# Point mutations in a nanobody against a bulb-type lectin domain

The target is a bulb-type lectin domain-containing protein from Pseudonocardiales.

Target sequence: MSDTVQSPGSLSGDQRIDSPDGQYHFGVLPDGNLAVGGPNGAEWDADIHDAPGARLDVQADGNLVLYKADGGVRWASNTSGVNAKLVMQDDRNIVLYNGDGAVLWSPNSYNK

Starting nanobody, numbered sequentially like the target: EVQLVESGGGLVQAGGSLRLSCVASGITLGNHYMAWYRQPPGNERDWVATIIGTSTSYADSVKGRFTVSRDNAKNTLYLQMNSLEPEDTATYYCWDFDLAIWGQGTLVTVSS

Structure prediction before any mutation:
Amino acid sequence: MSDTVQSPGSLSGDQRIDSPDGQYHFGVLPDGNLAVGGPNGAEWDADIHDAPGARLDVQADGNLVLYKADGGVRWASNTSGVNAKLVMQDDRNIVLYNGDGAVLWSPNSYNK
Amino acid sequence: EVQLVESGGGLVQAGGSLRLSCVASGITLGNHYMAWYRQPPGNERDWVATIIGTSTSYADSVKGRFTVSRDNAKNTLYLQMNSLEPEDTATYYCWDFDLAIWGQGTLVTVSS
């Protein structure tokens, strides 16, 4: 599977992206949570449980936004960029990169 | 082979209770991020409940009536359904985020 959501793009439902080595994955959960999982189960989550049916958008403006099913914003990275992409990495980190390679956002999921 | 198998469905009168089980085989669930969904006849699959570790979350339509739990010694996810209503009629599925797999489903029919 892909390791990347290129802006503009989204993850919804039971979709996920997988690290290149296949060991780690990131997705939007049915209660609206964001999670990184691995060979032993959960590695990290955002602790969001009140946004069922949410969609995570990697927006053209460089913002990473979790929209509730009703269209409201539940969470956002509050970042700006051009040609941003969300990448699930072999080091267990989920990272939002700007098009020039700078890190825009990460929950620091690596080495945890 | 890794499988999730639901059981415990059946016909029940409104106001009644059922407990569904989802038994995992071929893997130890442990800390897996798991959920229950349901699909009412002729409708889309809807989220019901999620569990990660000891944290649980529920769809508004089932809060206070349904309880999700996990027994790691039995490698089993449960859904206790109380105060059942005809609107709870559906095929119930368990889902494992970390494995990206679904169970086969178990039918619950709630008669008025």

All structures and binding effects here are computed, and none of these binders has been made or assayed.

## Asp98 to Asn

Asp98, in the nanobody's CDR3, hydrogen-bonds to target His25, rests against Gly41 and bonds through its backbone to Arg16. With Asn here, the design is predicted to bind about as well as the starting baseline, which is retained. Asn98 makes backbone hydrogen bonds with target Arg16 and His25 and bonds to the backbones of Gly38 and Gly41, with no evident net benefit.

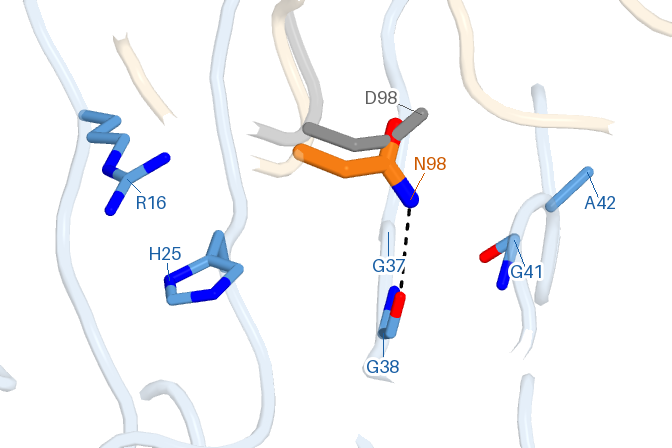
Asp98 to Asn near Arg16, His25, Gly38 and Gly41, with the old side chain gray, the new one orange and target residues blue. The close-ups each come from a single predicted structure, whose polar contacts are dashed; a bond that most other predictions lack is treated as absent in the text.

## Thr50 to Glu

Thr50 in CDR2 only grazes target Pro30 and Asp31. The mutation to Glu is computed to be unfavorable and is dropped. No reliable pose emerges, but a longer, acidic side chain could crowd this spot or repel target Asp31.

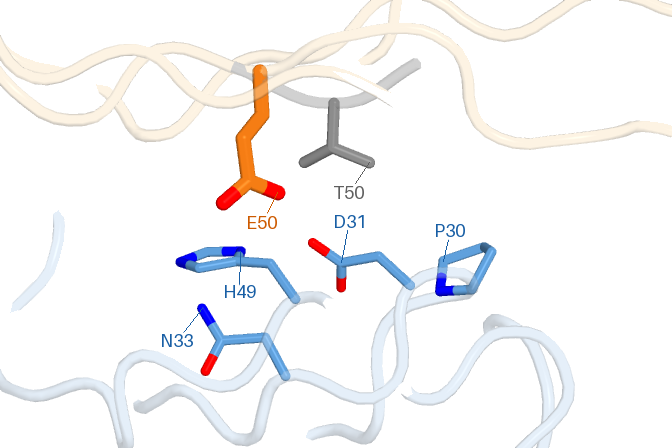
Thr50 to Glu, with target Pro30 and Asp31.

## Phe97 to Ser

Phe97 in CDR3 lies against target His25, Gly27, Leu29 and Ala35, and its backbone bonds to Arg16. The Ser design is predicted to bind worse, so Phe stays. Its placement is uncertain, although a small polar group would presumably leave this largely nonpolar patch uncovered.

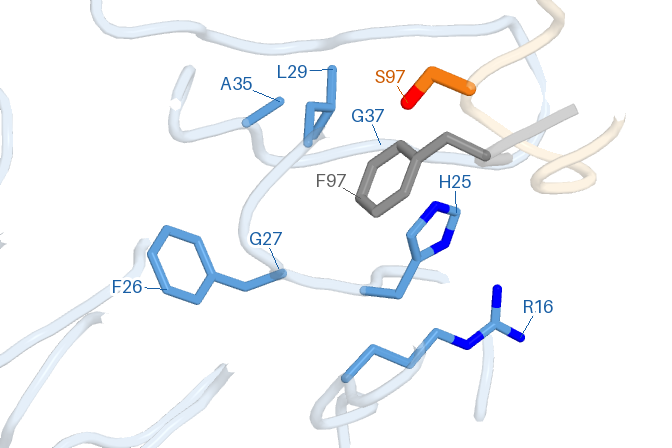
Phe97 to Ser, with target His25, Gly27, Leu29 and Ala35.

## Ser57 to Phe

Ser57 in CDR2 sits against target Asp31 and hydrogen-bonds to it. Phe comes out behind in the prediction and is not kept. The complex cannot be modelled with confidence; replacing a hydroxyl with a bulky ring probably deprives the target's carboxylate of a partner.

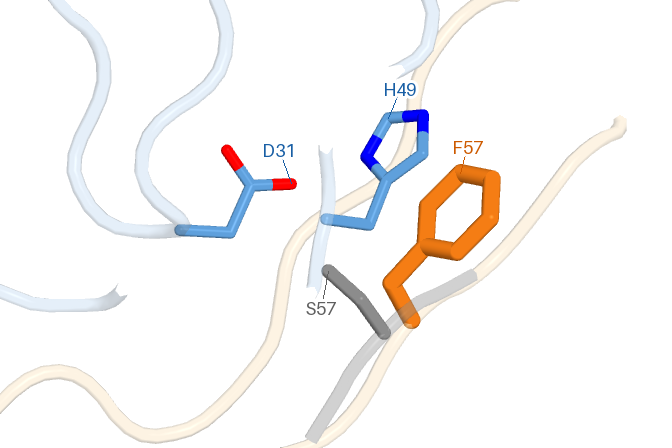
Ser57 to Phe, with target Asp31 and His49.

## Phe97 to Glu

This mutation puts an acid in place of the ring covering target His25, Gly27, Leu29 and Ala35. The design scores far below the baseline in the prediction and is discarded. No dependable pose is found, but the likely costs are lost ring packing and a charge pressed against nonpolar surface.

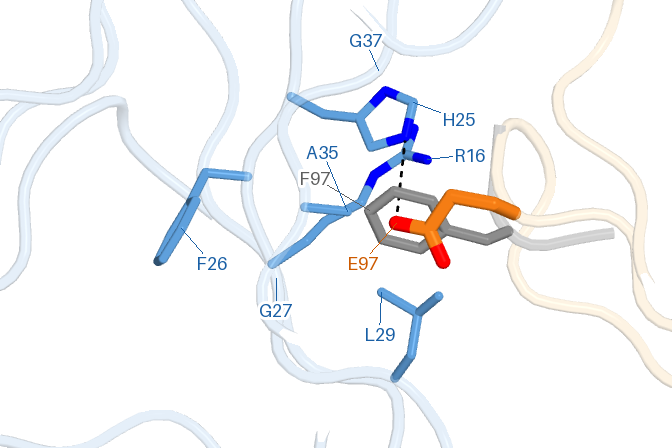
Phe97 to Glu, with target His25, Gly27, Leu29 and Ala35.

## Thr50 to Gln

Gln offers a long, neutral replacement for Thr50, which lightly contacts target Pro30 and Asp31. Predicted binding is worse, and Thr remains. Gln50 instead brushes target Asp45 and His49. The nanobody's Trp47 and Trp95 lose target Pro52 and Leu29, respectively, and Ser57 loses its bond to Asp31. Since both Gln and Glu fall behind, length may matter here regardless of charge.

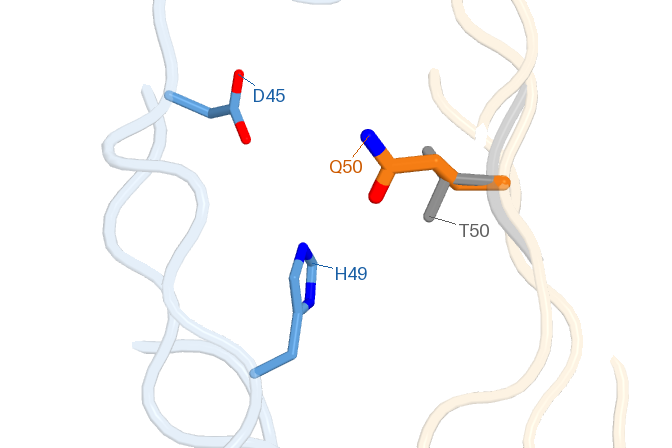
Thr50 to Gln near target Asp45 and His49, with the old binder superimposed on the new pose.

## Phe97 to Val

Val is a smaller hydrophobic substitute for the ring that contacts target His25, Gly27, Leu29 and Ala35. The mutation is computed to be strongly unfavorable and is set aside. The pose is again unreliable. Together with Ser and Glu, this suggests that the patch needs a broad, flat side chain and that hydrophobicity alone is insufficient.

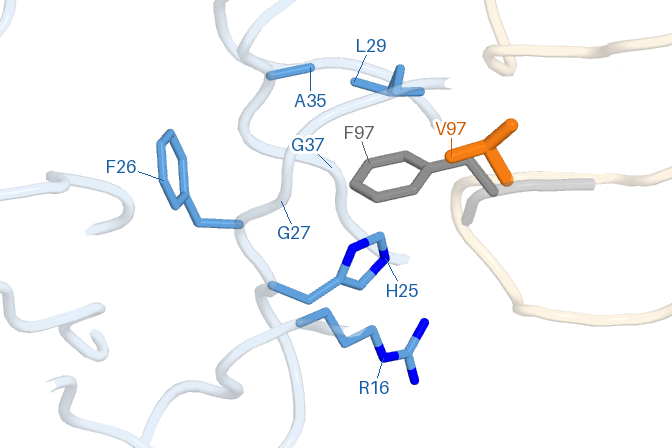
Phe97 to Val, with target His25, Gly27, Leu29 and Ala35.

## Asp98 to Glu

Glu lengthens the acid that contacts target His25 and Gly41 and bonds through its backbone to Arg16. The design comes out behind in the prediction, leaving the baseline unchanged. Glu98 keeps only the backbone bond. Nanobody Trp47 trades target Pro30 and Pro52 for His49, and Ser57 loses its bond to Asp31, while Tyr37 gains target Asp31 and Trp102 gains Pro30. The extra length appears to shift the whole nanobody.

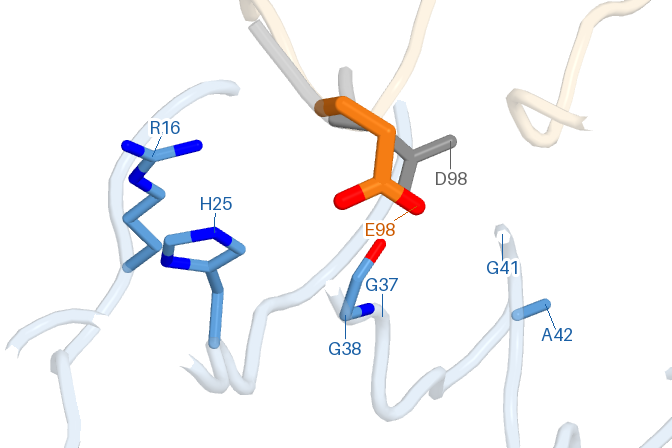
Asp98 to Glu, with target Arg16, His25 and Gly41.

## Ser55 to Thr

Ser55 in CDR2 has no persistent contact with the target. The Thr design is predicted to bind better and becomes the baseline. Thr55 packs against target His49, probably because its added methyl group extends the contact surface while preserving the hydroxyl.

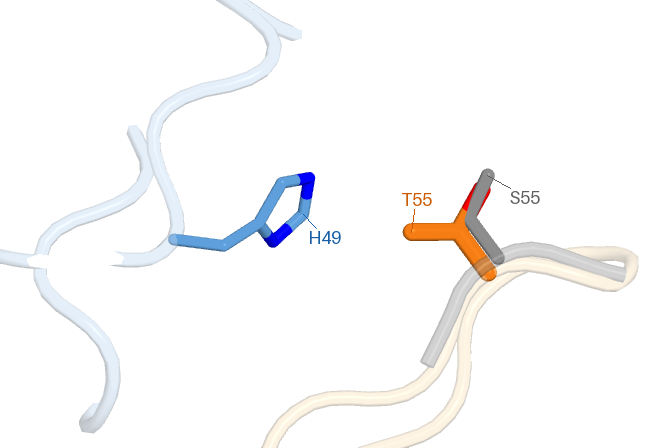
Ser55 to Thr, with target His49.

## Tyr33 to Pro

Tyr33 in CDR1 lies against target Leu29, Asn33 and Ala35 and hydrogen-bonds to the target's Asp31 and Asn33. In the prediction, Pro scores above the baseline, and it is carried forward with Thr55. Pro33 contacts target Leu29 and Ala42 without those bonds. Nanobody Phe97 gains target Phe26, while Asp98 leaves Gly41. The compact, rigid ring may let the neighboring loops settle more closely.

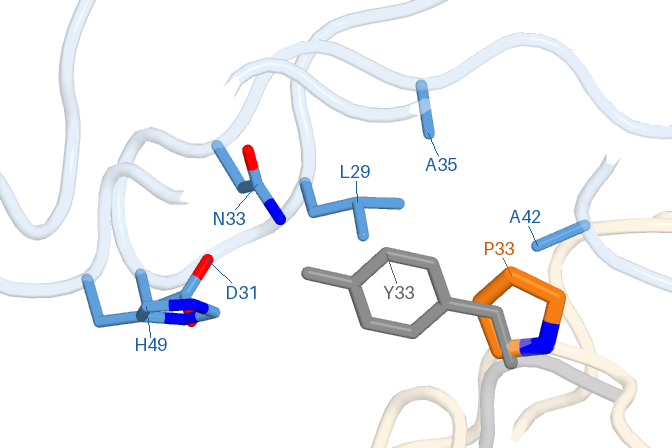
Tyr33 to Pro, with target Leu29, Asp31, Asn33, Ala35 and Ala42.

## Ile52 to Ser

Ile52 in CDR2 rests on target Ala42 and Asp45. With Ser, the design is predicted to bind far worse and is not retained. Ser52 makes no lasting contact, and although Phe97 picks up target Ala35, that apparently cannot replace the packing of the branched hydrocarbon.

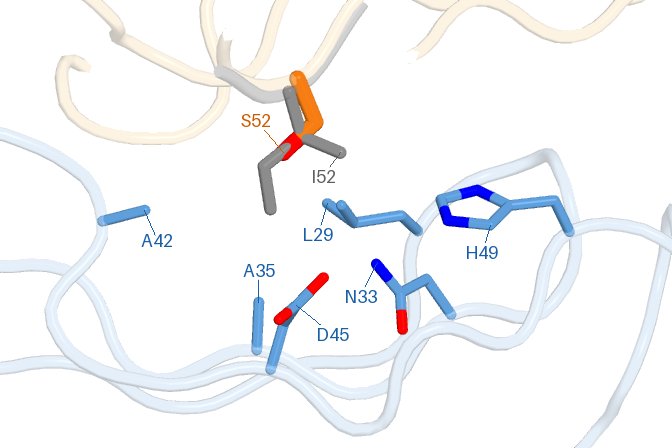
Ile52 to Ser, with target Ala42 and Asp45.

## Asn31 to Ser

In this baseline, Asn31 of CDR1 just skims target Asn40, Gly41 and Ala42. Ser comes out level in the prediction, so Asn stays. Ser31 hydrogen-bonds to the backbones of target Asn40 and Ala42, but such bonds may do little more than replace bonds to water.

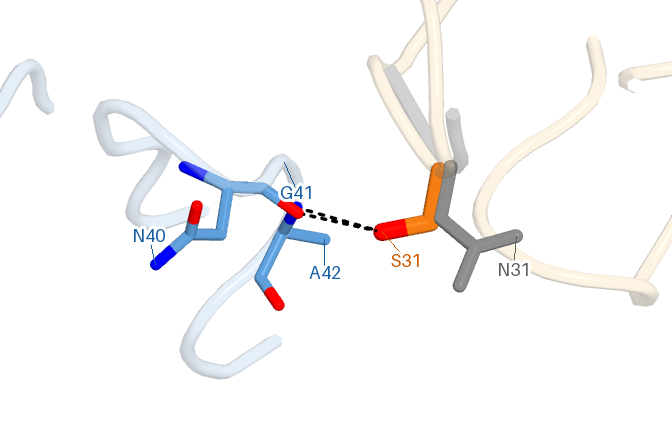
Asn31 to Ser, with target Asn40, Gly41 and Ala42.

## Leu99 to Phe

Leu99 in CDR3 has only marginal contact with target Arg16. The mutation to Phe is computed to be roughly neutral and is not adopted. The ring's contact with Arg16 is just as faint, suggesting that it adds little buried surface. Neighboring Asp98 gains a backbone bond to target His25 without apparent benefit.

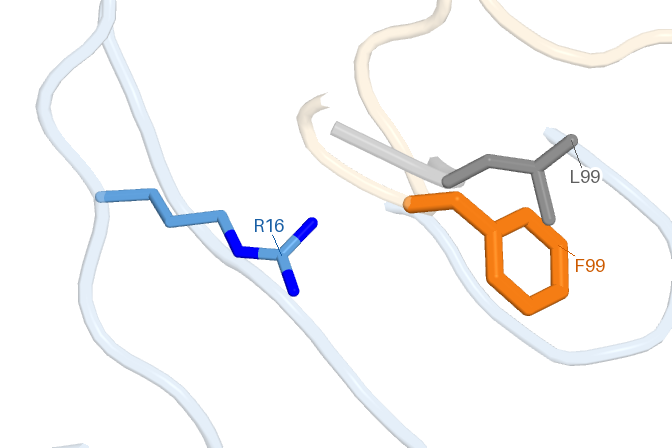
Leu99 to Phe, with target Arg16.

## Asp98 to Asn, with Pro33 and Thr55

Asp98 now packs against target His25 and Gly37 and retains its backbone bond to Arg16. Here Asn comes out far ahead in the prediction, and this design becomes the baseline. Asn98 keeps those contacts and bonds to the backbones of target Gly38 and Gly41, while Phe97 gains Gly37.

Unlike a carboxylate, the amide can donate hydrogen bonds to backbone carbonyls. Yet both glycine bonds also form in the first design without a predicted gain, so they are not the full explanation. Pro33, Thr55 or both may position the loop to benefit from them.

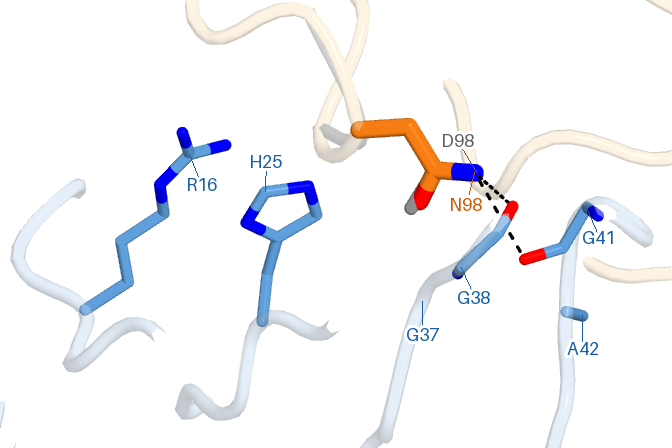
Asp98 to Asn, with target Arg16, His25, Gly37, Gly38 and Gly41.

## Asn31 to Glu

Nanobody Asn31 now hydrogen-bonds to the backbone of target Ala42. The Glu design is predicted to bind about equally well, and the baseline stands. Glu31 bonds to Ala42 from backbone to backbone, an interaction that needs no particular side chain.

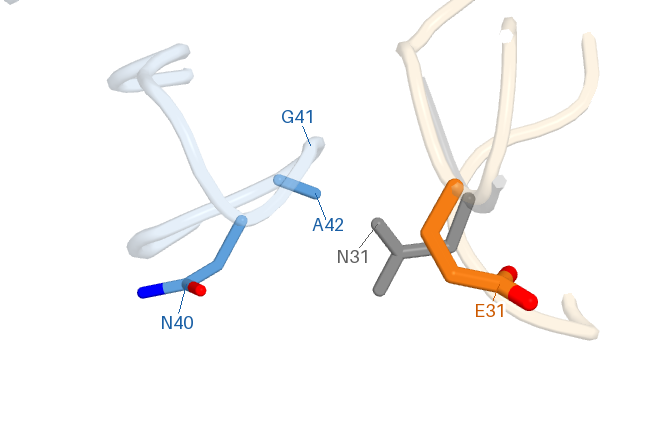
Asn31 to Glu, with target Asn40, Gly41 and Ala42.

## Asn31 to Asp

Asp adds a negative charge while preserving the shape of Asn31, which bonds to target Ala42. Computed binding is essentially unchanged, and the mutation is not kept. The nanobody's Asp31 makes the same main-chain bond as Glu, so the acid's length seems unimportant.

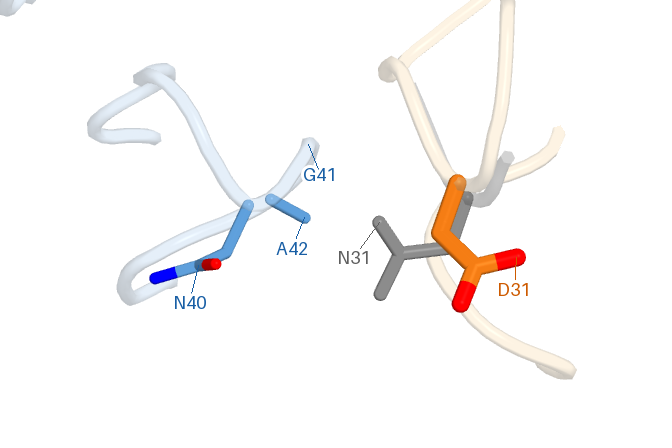
Asn31 to Asp, with target Asn40, Gly41 and Ala42.

## Asn31 to Arg

Arg brings a long, positive side chain to the position bonded to target Ala42. This design scores on a par with the baseline in the prediction, and Asn remains. The backbones again pair up. Tolerance of either charge suggests that this side chain mostly faces solvent.

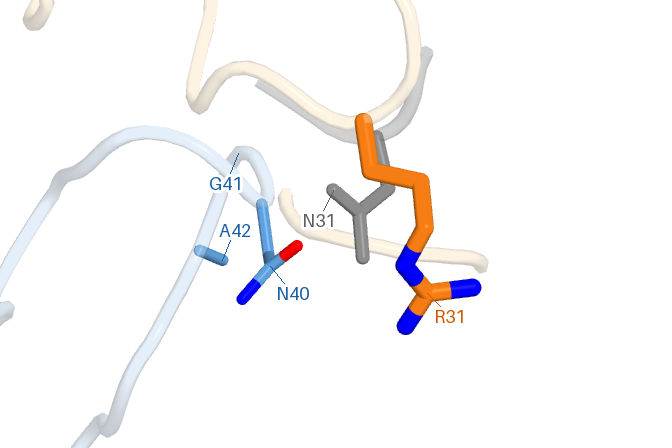
Asn31 to Arg, with target Asn40, Gly41 and Ala42.

## Ser57 to Asp

Ser57 still touches target Asp31 and hydrogen-bonds to it. The mutation to Asp is computed to be unfavorable, so Ser is retained. Asp57 stays against target Asp31, placing like charges together without the bond, and nanobody Thr50 loses its contact with that residue. Both Asp and Phe remove the hydroxyl, which is probably their shared cost.

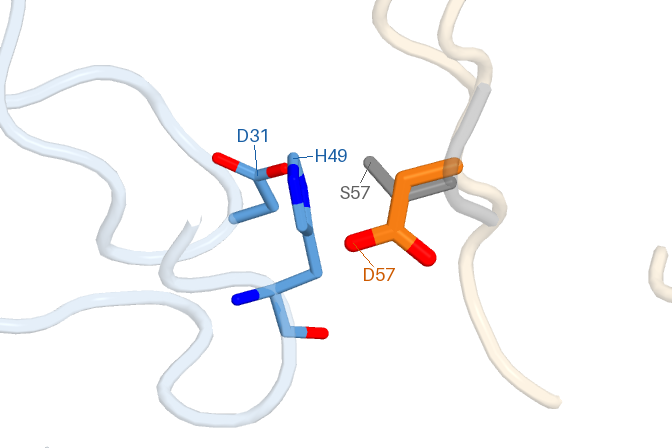
Ser57 to Asp, with target Asp31 and His49.

## The best design and what the predictions favor

The best design combines Tyr33 to Pro, Ser55 to Thr and Asp98 to Asn. It is predicted to bind far better than the starting nanobody, with a confidently modelled interface.

Final sequence: EVQLVESGGGLVQAGGSLRLSCVASGITLGNHPMAWYRQPPGNERDWVATIIGTTTSYADSVKGRFTVSRDNAKNTLYLQMNSLEPEDTATYYCWDFNLAIWGQGTLVTVSS

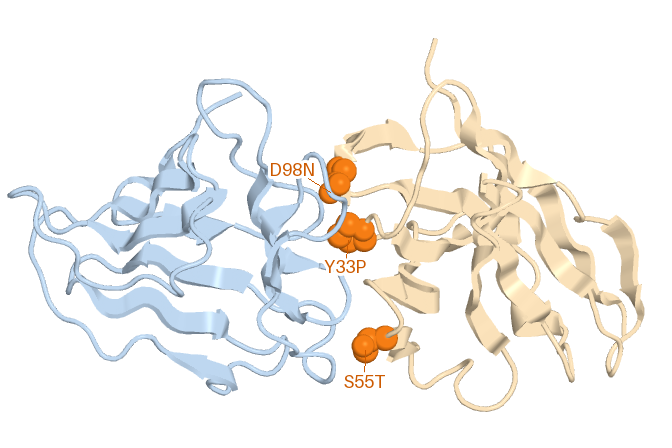
The final complex, with the target pale blue, the nanobody pale orange and the side chains that differ from the start as orange spheres.

The predictions favor a broad aromatic ring at nanobody position 97, covering the target's strand residues His25 to Gly27, Leu29 and Gly37. Beside it they favor Asn98, whose amide can bond to the target's Gly38 and Gly41 backbones, although its advantage appears only with Pro33 and Thr55 present. Both CDR3 residues make backbone bonds to target Arg16.

Around this core, they favor compact Pro33 against target Leu29 and Ala42, hydrophobic Ile52 against Ala42 and Asp45, and Thr55 against His49. Target Asp31 is best served by the small hydroxyl-bearing Thr50 and Ser57. Nanobody Tyr37, Trp47 and Trp95 surround target Pro30, but are never varied, so their importance is untested. Nanobody positions 31 and 99 tolerate the replacements tried.

The predictions disfavor giving up the ring at 97, shrinking Ile52 to Ser, lengthening the side chain at 50 or the acid at 98, and placing a bulky or acidic residue at 57.